Point mutations in a minibinder against an Acinetobacter HTH deoR-type domain-containing protein

Target sequence: MTDNENEHVKLAIRITDMLCQLNEGKALDTKQLAEQYGVSKRTIQRDINERLMVALPMLGLNEQGLYTLPDNYLGQLNDDDIRHFSMLSGVSDLFPNMDRQFLRRILNENAKSVYESKGQFNEDGTKFKALFERLEPAILNRHKITLYYKGGYHLLEPYKLINHRSCWYLAAVKDEKLKAYRLSFVKDVVVHNDQPIFQHSKEILTQLEAEESIWFGQDKQEAILTISAEVADHFRQRSLLPLQQIVKEMDNGALLISSQYVSSLQLLSLIRYWMPHIHVVSPDSLQSELMDGLKAYIN

Starting binder, 73 residues: MEEEIRRMFEKIKKSDHPNEQVFILSTLYNDLMEATPDTEEEEREFREFYLNLMREMGFSDEVVDRVRRIIES

The two are predicted to dock like this:
């Protein structure tokens, strides 16, 4: 095992230990952890910023400046959530990700409010600089590209670079269908400067403008949710749920909200973040999936 | 390295919740694999070592199966 490999193993162990502490309900103190692990405070801060926050978009600072995770957050993840988030935490050449939910809160609040409330981003665009420098001209000049992506080659017509839920995506057409390709899974890109240019389809551009998420062209389901009065002001002031519409404001200050989603992954992570303040009225399938997770945690 | 993995498994086992265990175990595996660019054969050997160590240290068959499915995908 090389010295570089040994240092990466030490990083993996620190990340796991920090996850265990967060899962036990402890707050992470960077100074204390630096002493515990025998590394600099900068190293711990980098571990948190480039590893933990990428995997855990709900990780944030409490009033004392210590990193915490909402109670029971990890216990509510299903295997699809786990697959996505567990892959995000551990790369030596990790592409920076931007928490789109986090950014949406910042963009919807004035800059002073977000700056005071620990508006720390888990996105570092400098790691994607080489990709952006190649993809941006390809999009502007309408050149086709080939991505090496998750073990396969994809010939694409690139349209837009989108940040969604702290992650950078390329919106591109493959076989006349608009798809999203996560930049962190891109191993290589070839821009076909020597091939005929393509034209951006008006239909595809309309689809991109209309879609709030990266789940292009998929049928959406509607969830009806109640929001407790205690947190209702957050939802009145901002759209926090996919295609959120306030259906009714109740006399006690609670809200009835409609949200449209593609898959349970899209919505359940948000419901779990606000637990116990969001309750599912419909559909029954979403409620059952949420309750199965809660029963597994309680039992 | 094995000693450190065992130490982490002891900490992870303090959680009684299978989903928490599956998340942290899968994250640890992926972090270790990203740190060591191995041949496909070495990766397979490490994967089986990791899963067998999970069984040895008493993680449930449910947790082992879920982690296997996640890390093999």
């Amino acid at each position: 095992m090389t010295d570089n490999e040994n240092e990466h193993v030490k990083l993996a162990i620190r990340i796991t230990d920090m996850l265990c502490q967060l899962n036990e309900g402890k707050a992470l103190d960077t100074k204390q952890l630096a002493e515990q692990y025998g590394v600099s405070k900068r190293t711990i801060q980098r571990d948190i910023n480039e590893r933990l926050m990428v995997a855990l978009p709900m990780l944030g600072l409490n009033e004392q400046g210590l990193y915490t995770l909402p109670d029971n957050y990890l216990g509510q993840l299903n295997d699809d959530d786990i697959r996505h988030f567990s892959m995000l935490s551990g790369v030596s050449d990790l592409f920076p990700n931007m928490d789109r939910q986090f950014l949406r809160r910042i963009l919807n609040e004035n800059a002073k409010s977000v700056y005071e409330s620990k508006g720390q981003f888990n996105e570092d665009g400098t790691k994607f600089k080489a990709l952006f420098e190649r993809l941006e001209p390809a999009i502007l000049n309408r050149h086709k590209i080939t991505l090496y992506y998750k073990g396969g080659y994809h010939l694409l017509e690139p349209y837009k670079l989108i940040n969604h839920r702290s992650c950078w995506y390329l919106a591109a057409v493959k076989d006349e269908k608009l798809k999203a390709y996560r930049l962190s899974f891109v191993k290589d890109v070839v821009v076909h400067n020597d091939q005929p240019i393509f034209q951006h389809s008006k239909e595809i551009l309309t689809q991109l403008e209309a879609e709030e998420s990266i789940w292009f062209g998929q049928d959406k389901q509607e969830a009806i949710l109640t929001i407790s009065a205690e947190v209702a002001d957050h939802f009145r002031q901002r759209s926090l749920l996919p295609l959120q519409q306030i259906v009714k404001e109740m006399d006690n200050g609670a809200l009835l909200i409609s949200s449209q989603y593609v898959s349970s992954l899209q919505l359940l992570s948000l419901i779990r973040y606000w637990m116990p303040h969001i309750h599912v009225v419909s559909p029954d399938s979403l409620q059952s999936e949420l309750m199965d997770g809660l029963k597994a945690y309680i039992n | 390295m094995e000693e450190e993995i065992r130490r982490m498994f002891e900490k992870i086992k303090k959680s009684d919740h299978p989903n928490e265990q599956v998340f942290i175990l899968s994250t640890l595996y992926n972090d270790l694999m990203e740190a060591t660019p191995d041949t496909e054969e070495e990766e397979r050997e490490f994967r089986e070592f990791y899963l067998n160590l999970m069984r040895e240290m008493g993680f449930s068959d449910e947790v082992v199966d879920r982690v296997r499915r996640i890390i093999e995908s």

The target is an HTH deoR-type domain-containing protein from Acinetobacter, and the sequence shown may be one domain of it. The site is mostly helical and draws on three stretches of the target: Glu5 to Glu24, Arg51 to Leu56, and Asn72 to Gly90. It mixes hydrophobic side chains, such as Ile15, Leu19, Leu74 and Ile82, with polar and charged ones, such as Asp17, Asn23, Arg51 and Ser86.

Every structure and every change in binding described here is computed, and none is measured. Each trial mutates the baseline, meaning the best design so far, and is compared with it. Mutations always refer to the binder. The first baseline is the starting design, which cannot be placed reliably on the target.

1. p.Met8Leu + p.Glu20Gln + p.Ala35Gly. Binder Met8 lies in helix 1, and Glu20 and Ala35 in helix 2; none has assignable contacts in the starting design. The variant is inferior by the score, and the baseline stays. It has no dependable placement either, so contacts cannot explain the result. Glycine tends to destabilize helices, which may contribute, but its effect is not separated from the other two.

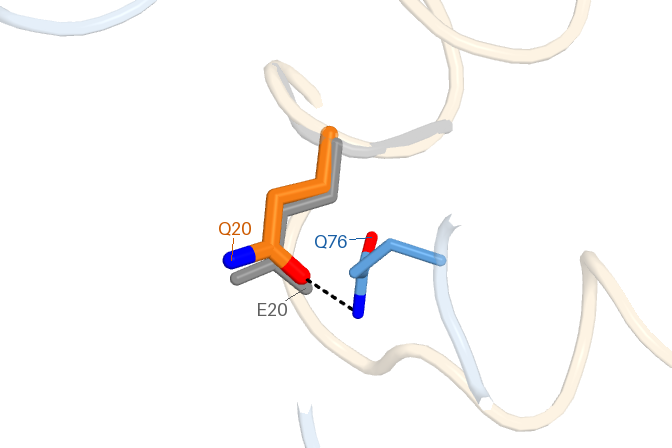
Close-up of p.Glu20Gln with target Gln76, the old binder laid onto the new pose, showing the old side chain in gray, the new one in orange and the target residue in blue. Here and below, any dashes link polar atoms that lie close in one sampled model; some don't hold up in repeat predictions, and the text doesn't count them.

2. p.Met8Leu + p.Phe23Glu. The same helix 1 mutation is paired with a swap from aromatic ring to carboxylate in helix 2, again with no known contacts for the old residues. Predicted affinity falls, and neither mutation is kept. The binding mode remains uncertain and offers no structural explanation.

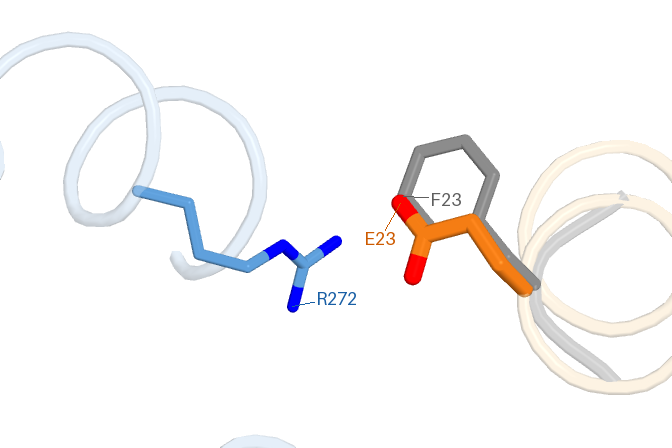
Close-up of p.Phe23Glu with target Arg272, the old binder laid onto the new pose.

3. p.Lys14Arg + p.Thr27Phe + p.Thr36Leu. These binder positions sit in helix 1, helix 2 and a loop, respectively, and their partners in the starting design are undefined. The variant is predicted to bind far more tightly and becomes the baseline. It adopts a well-defined pose, in which binder Phe27 lies against target Ile15, Leu19, Ala55 and Ser89, and binder Arg14 forms a salt bridge with target Glu24. Binder Leu36 has no lasting contact. A large ring probably fills a hydrophobic patch that the small, polar threonine cannot, although the gain belongs to all three mutations together.

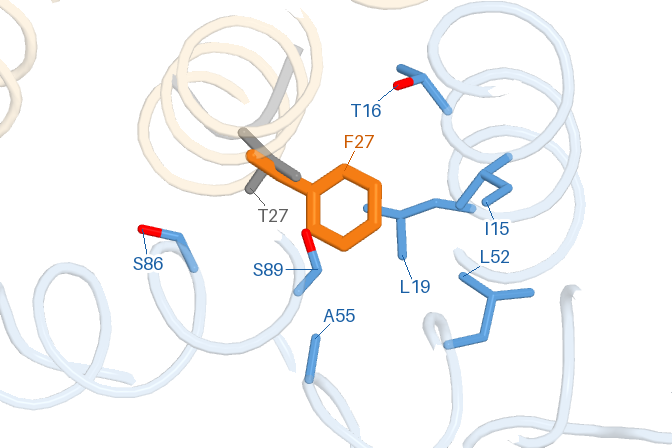
Close-up of p.Thr27Phe among target Ile15, Thr16, Leu19, Leu52, Ala55, Ser86 and Ser89.

4. p.Arg14Glu + p.Glu20Val + p.Glu72Asp. Binder Arg14 pairs with target Glu24, while binder Glu20 hydrogen-bonds to target Asn23 and rests against it and Leu74. Binder Glu72, in helix 4, has no consistent partner. Predicted affinity is far lower, and the baseline stands. The variant loses its defined pose. Plausible causes are repulsion between the new binder Glu14 and target Glu24, and a valine side chain that cannot hydrogen-bond.

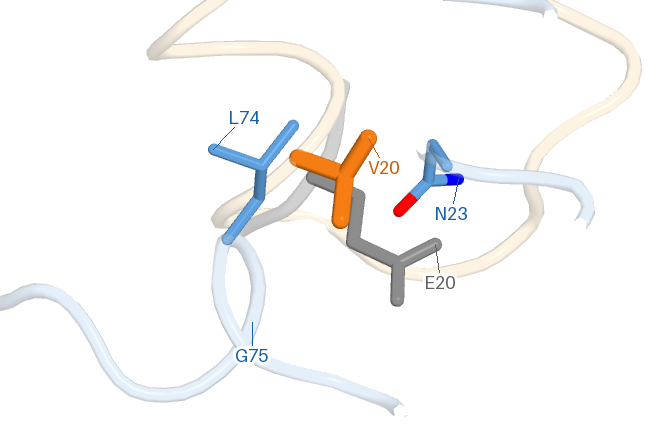
Close-up of p.Glu20Val with target Asn23, Leu74 and Gly75.

5. p.Asp31Leu + p.Glu34Asn. Both acids, in binder helix 2, form salt bridges with target Arg51. Asp31 also touches target Ala12 and hydrogen-bonds to target Ser89 and, through its backbone, to target His8; Glu34 touches target His8 and hydrogen-bonds to target Ser92. Predicted affinity rises, and both mutations are carried forward. Binder Leu31 sits against target Ala12, Ile15 and Ser89, and binder Asn34 contacts target Gly90 and hydrogen-bonds to its backbone. The pair wins despite giving up both salt bridges, perhaps because leucine suits these nonpolar neighbours better than a carboxylate, which is costly to strip of water.

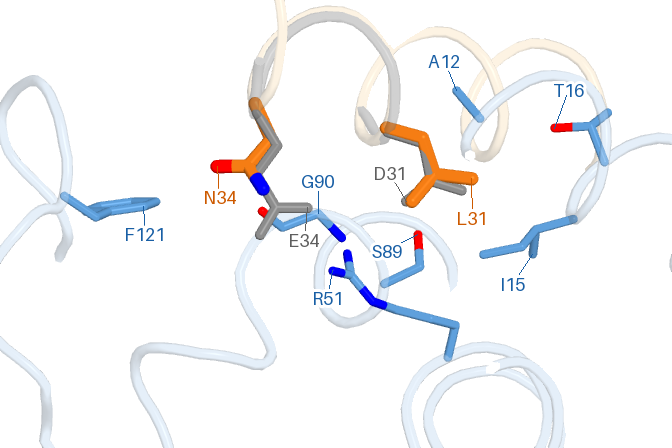
Close-up of p.Asp31Leu + p.Glu34Asn with target Ala12, Ile15, Arg51, Ser89 and Gly90, the old binder laid onto the new pose.

6. p.Asp38Tyr + p.Ile70Val. Binder Asp38 is a loop residue without a regular target contact, and binder Ile70, in helix 4, leans on target Ile82 and Arg83. The variant is far inferior by the score and is dropped. No reliable pose remains. Valine may be too short for the helix 4 contact, or tyrosine may disturb the loop; the trial cannot tell these apart.

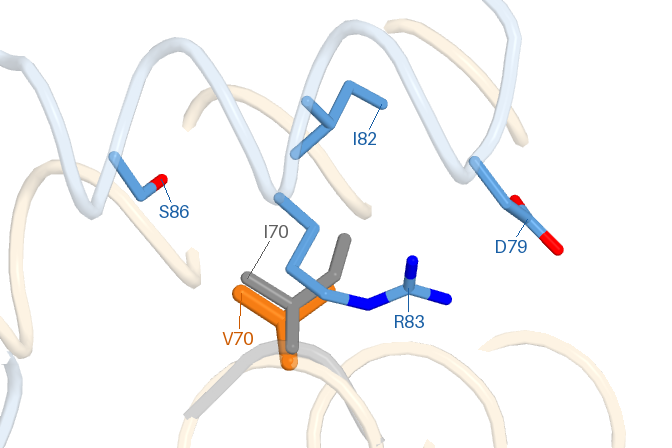
Close-up of p.Ile70Val with target Asp79, Ile82, Arg83 and Ser86.

7. p.Phe27Leu + p.Ala35Glu + p.Leu36Met. In this baseline, binder Phe27 is surrounded by target Ile15, Thr16, Leu19, Ala55, Ser86 and Ser89. Binder Ala35 touches target His8, and binder Leu36 has no stable partner. The variant is predicted to bind more weakly, so the baseline holds. Of the ring's partners, Leu27 keeps only target Ser86. Binder Glu35 still meets target His8, binder Met36 grazes target Val9, and binder Asn30 gains a hydrogen bond to target Ser86. The likeliest cost is that leucine leaves much of the hydrophobic patch uncovered.

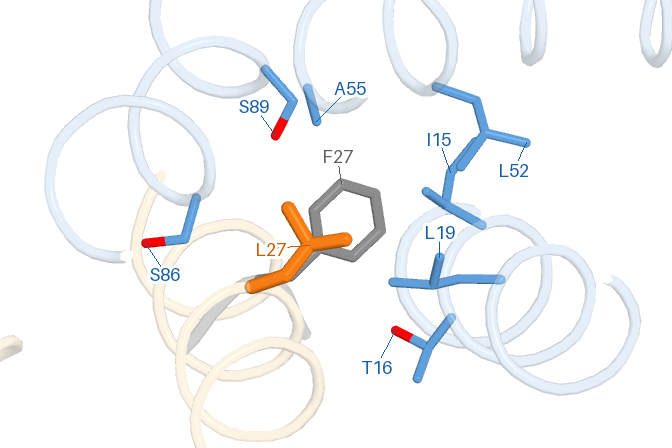
Close-up of p.Phe27Leu with target Ile15, Thr16, Leu19, Ala55, Ser86 and Ser89.

8. p.Ile70Leu. This mutation moves the branch point of a binder side chain that contacts target Ile82 and Arg83. Predicted affinity is essentially unchanged, and the baseline keeps isoleucine. Leu70 retains only target Arg83, and binder Phe27 loses its contact with target Ser86. The position seems to tolerate a differently shaped hydrophobic residue of the same size.

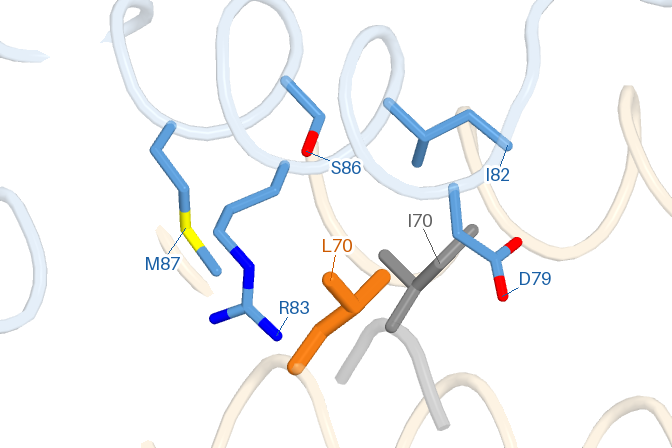
Close-up of p.Ile70Leu with target Asp79, Ile82, Arg83, Ser86 and Met87.

9. p.Met8Lys + p.Glu20Tyr + p.Ala35Glu. Binder Met8 lies across target Ile13, Thr16 and Asp17. Binder Glu20 hydrogen-bonds to target Asn23 and touches target Leu74, and binder Ala35 meets target His8. Predicted affinity falls steeply, and all three mutations are discarded. The variant cannot be placed with confidence. Lysine may bring an unwelcome charge next to target Ile13, and the bulky tyrosine may not reproduce the bond to target Asn23.

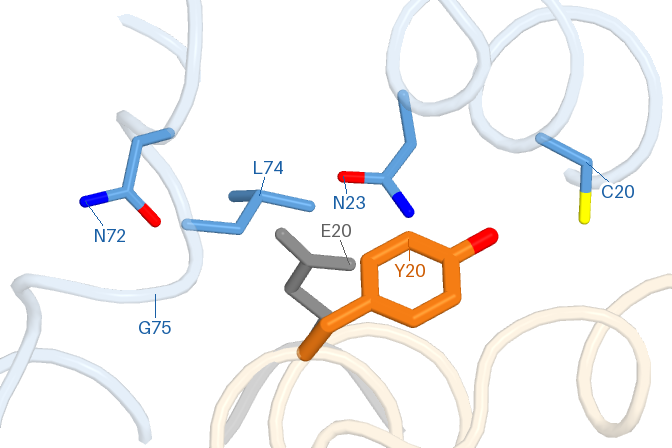
Close-up of p.Glu20Tyr with target Cys20, Asn23, Asn72, Leu74 and Gly75, the variant laid onto the earlier design's pose.

10. p.Met8Leu + p.Glu20Gln + p.Asn34Glu. Binder Met8 and Glu20 begin with the contacts just described, and Asn34, which reverts to its starting identity, is bonded to the backbone of target Gly90. The variant is superior by the score and becomes the baseline. Leu8 keeps the methionine's partners. Gln20 keeps the glutamate's and adds a hydrogen bond to target Asn72, while Glu34 regains the salt bridge with target Arg51 and still touches target Gly90. Either polar gain could account for the result; an amide, able both to donate and to accept, suits a pair of asparagines. Leu8 and Gln20 were also part of the unsuccessful trial 1, which suggests that the accompanying sequence matters.

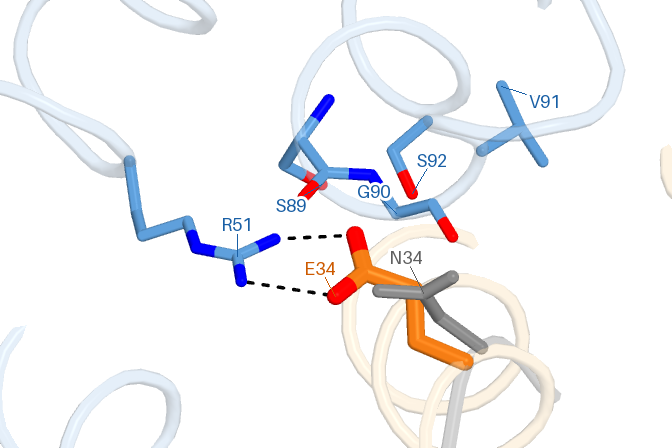
Close-up of p.Asn34Glu with target Arg51, Ser89, Gly90, Val91 and Ser92, the old binder laid onto the new pose.

11. p.Leu8Arg + p.Asn19Asp + p.Val22Lys. Binder Leu8 covers target Ile13, Thr16 and Asp17. In helix 2, binder Asn19 hydrogen-bonds to the backbone of target Gly75 and Leu77, and binder Val22 touches target Ile82. The variant is predicted to bind far more weakly and is not kept. Its pose is uncertain. Two nonpolar contacts become charged, and aspartate lacks the donor group of asparagine, so any of the three could be responsible.

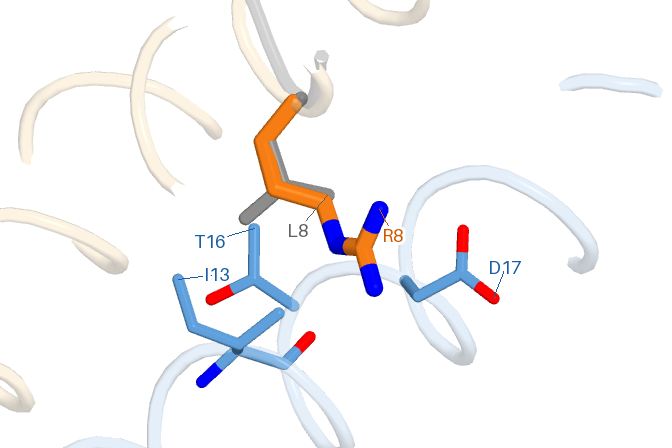
Close-up of p.Leu8Arg with target Ile13, Thr16 and Asp17, the variant laid onto the earlier design's pose.

12. p.Arg14Ser + p.Gln20Arg + p.Ala35Leu. Binder Arg14 bridges to target Glu24, binder Gln20 bonds to target Asn23 and Asn72, and binder Ala35 touches target His8. Predicted affinity is much lower, leaving the baseline in place. Ser14 has no persistent contact. Arg20 preserves the glutamine's contacts and adds a bond to the backbone of target Asn23, Leu35 still touches target His8, and binder Phe27 loses target Leu52. The missing salt bridge is a likely cost, though the larger side chains at binder positions 20 and 35 may share the blame. An extra hydrogen bond does not guarantee a better design.

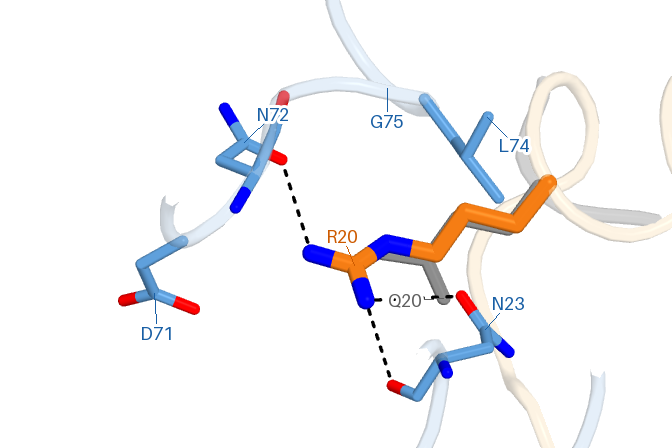
Close-up of p.Gln20Arg with target Asn23, Asp71, Asn72, Leu74 and Gly75.

13. p.Phe23Glu. Binder Phe23 sits among target Leu19, Leu56, Leu74, Leu77, Ile82, Phe85 and Ser86. The variant is far inferior by the score, and phenylalanine stays. Glu23 keeps only target Leu74 and bonds to the backbone of target Gly75. Nearby, binder Asn19 loses its bond to target Leu77, and binder Gln20 loses its bond to target Asn72 and its packing against target Asn23, while gaining a bond to the backbone of target Leu74. This single mutation isolates the importance of Phe23: a carboxylate apparently cannot replace a ring in so hydrophobic a pocket.

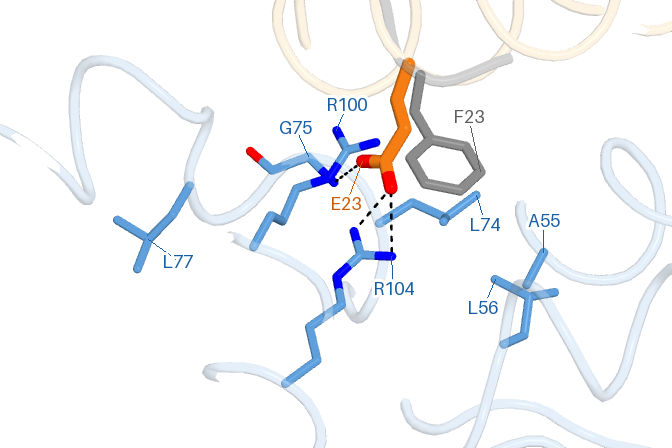
Close-up of p.Phe23Glu with target Ala55, Leu56, Leu74, Gly75 and Leu77.

14. p.Phe27Val + p.Asn30Arg. Binder Phe27 contacts target Ile15, Thr16, Leu19, Leu52, Ala55 and Ser89. Binder Asn30 bonds to the backbone of target Ser86 and touches target Met87. Predicted affinity falls sharply, and the baseline is retained. Val27 reaches only target Leu19 and Ser86, Arg30 keeps target Met87 but not the hydrogen bond, and binder Phe23 loses target Ser86. As in trial 7, a smaller residue at position 27 probably underfills the patch, although neither trial changes that position alone.

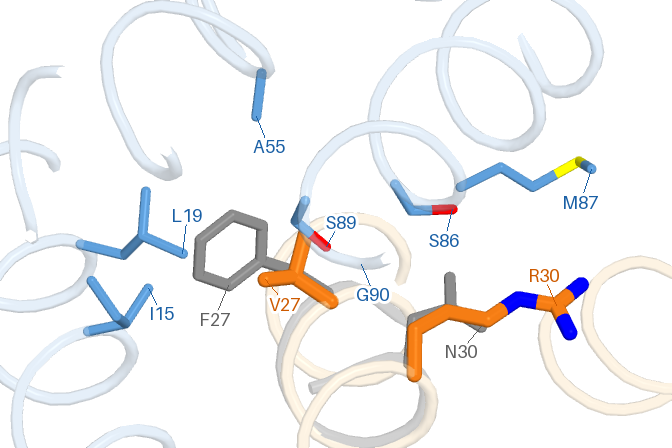
Close-up of p.Phe27Val + p.Asn30Arg with target Ile15, Leu19, Ala55, Ser86, Met87 and Ser89.

15. p.Leu28Phe. Binder Leu28, in helix 2, rests on target Ala12 and Thr16. Predicted affinity is higher, and the mutation enters the baseline. Phe28 keeps both partners and extends to target Ile13, which binder Glu4 no longer touches. The larger ring probably covers this mostly nonpolar helix face more completely.

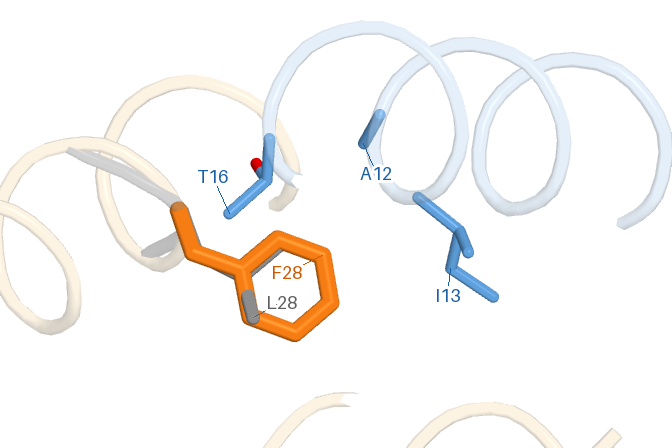
Close-up of p.Leu28Phe with target Ala12, Ile13 and Thr16, the old binder laid onto the new pose.

16. p.Ile12Gln + p.Arg44Lys + p.Arg69Val. Binder Ile12, in helix 1, only brushes target Cys20, as binder Arg69, in helix 4, does target Asp79. Binder Arg44, in helix 3, has no sustained contact. The variant is predicted to bind much more weakly and is rejected. Gln12 still brushes target Cys20, and neither Lys44 nor Val69 holds a contact. Binder Leu8 loses target Asp17, while binder Met1 and Glu4 pick up target Met1 and Ile13, respectively. These small shifts do not explain so large a loss; the mutations may instead unsettle the binder's own fold.

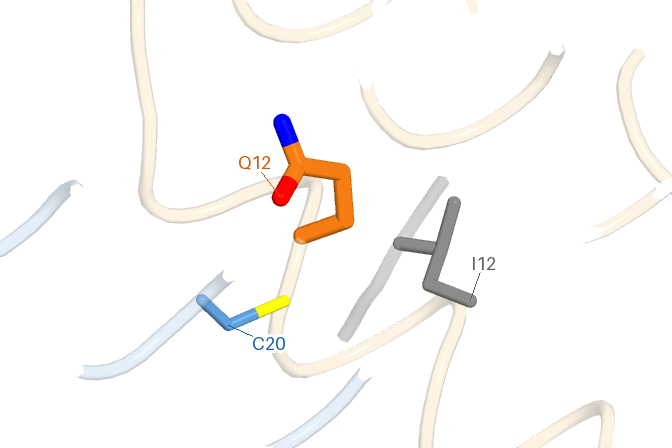
Close-up of p.Ile12Gln with target Cys20.

The best design overall comes from trial 15, and its sequence is: MEEEIRRLFEKIKRSDHPNQQVFILSFFYNLLMEALPDTEEEEREFREFYLNLMREMGFSDEVVDRVRRIIES

It differs from the start by p.Met8Leu + p.Lys14Arg + p.Glu20Gln + p.Thr27Phe + p.Leu28Phe + p.Asp31Leu + p.Thr36Leu. Its predicted affinity is far higher than that of the starting design, and its interface is modelled with confidence.

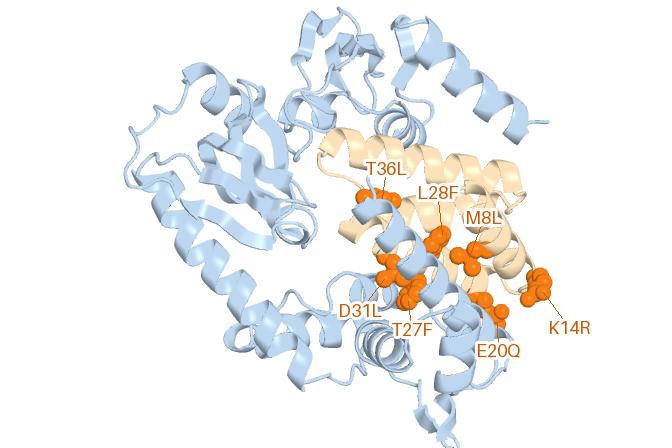
The whole final complex, with the target in pale blue, the binder in pale orange and the side chains that differ from the start as orange spheres.

Against this target, the predictions favor a broad hydrophobic face on binder helix 2. Binder Phe23 occupies the pocket around target Leu56, Leu77 and Phe85, and binder Phe27 covers target Ile15, Leu19 and Ala55. Binder Phe28 lies on target Ala12, Ile13 and Thr16, and binder Leu31 on target Ala12 and Ile15. Single mutations support the rings at 23 and 28, whereas the evidence for 27 and 31 comes from combined changes. On the flanks, the preferred designs have nonpolar side chains at binder position 8, facing target Ile13, and at 22 and 70, near target Ile82, with isoleucine and leucine about equal at 70.

Around that core, the predictions favor matched polar groups: binder Asn19 and Asn30 for the target backbone, binder Gln20 for target Asn23 and Asn72, binder Arg14 for target Glu24, and binder Glu34 for target Arg51. They disfavor variants that put charge at binder positions 8, 22 or 23, shrink the side chain at 27, or remove the positive charge at 14. Variants with valine, tyrosine or arginine at 20 also fare poorly, though always alongside other mutations. Positions with little target contact need care too, since changing several at once can greatly lower predicted affinity.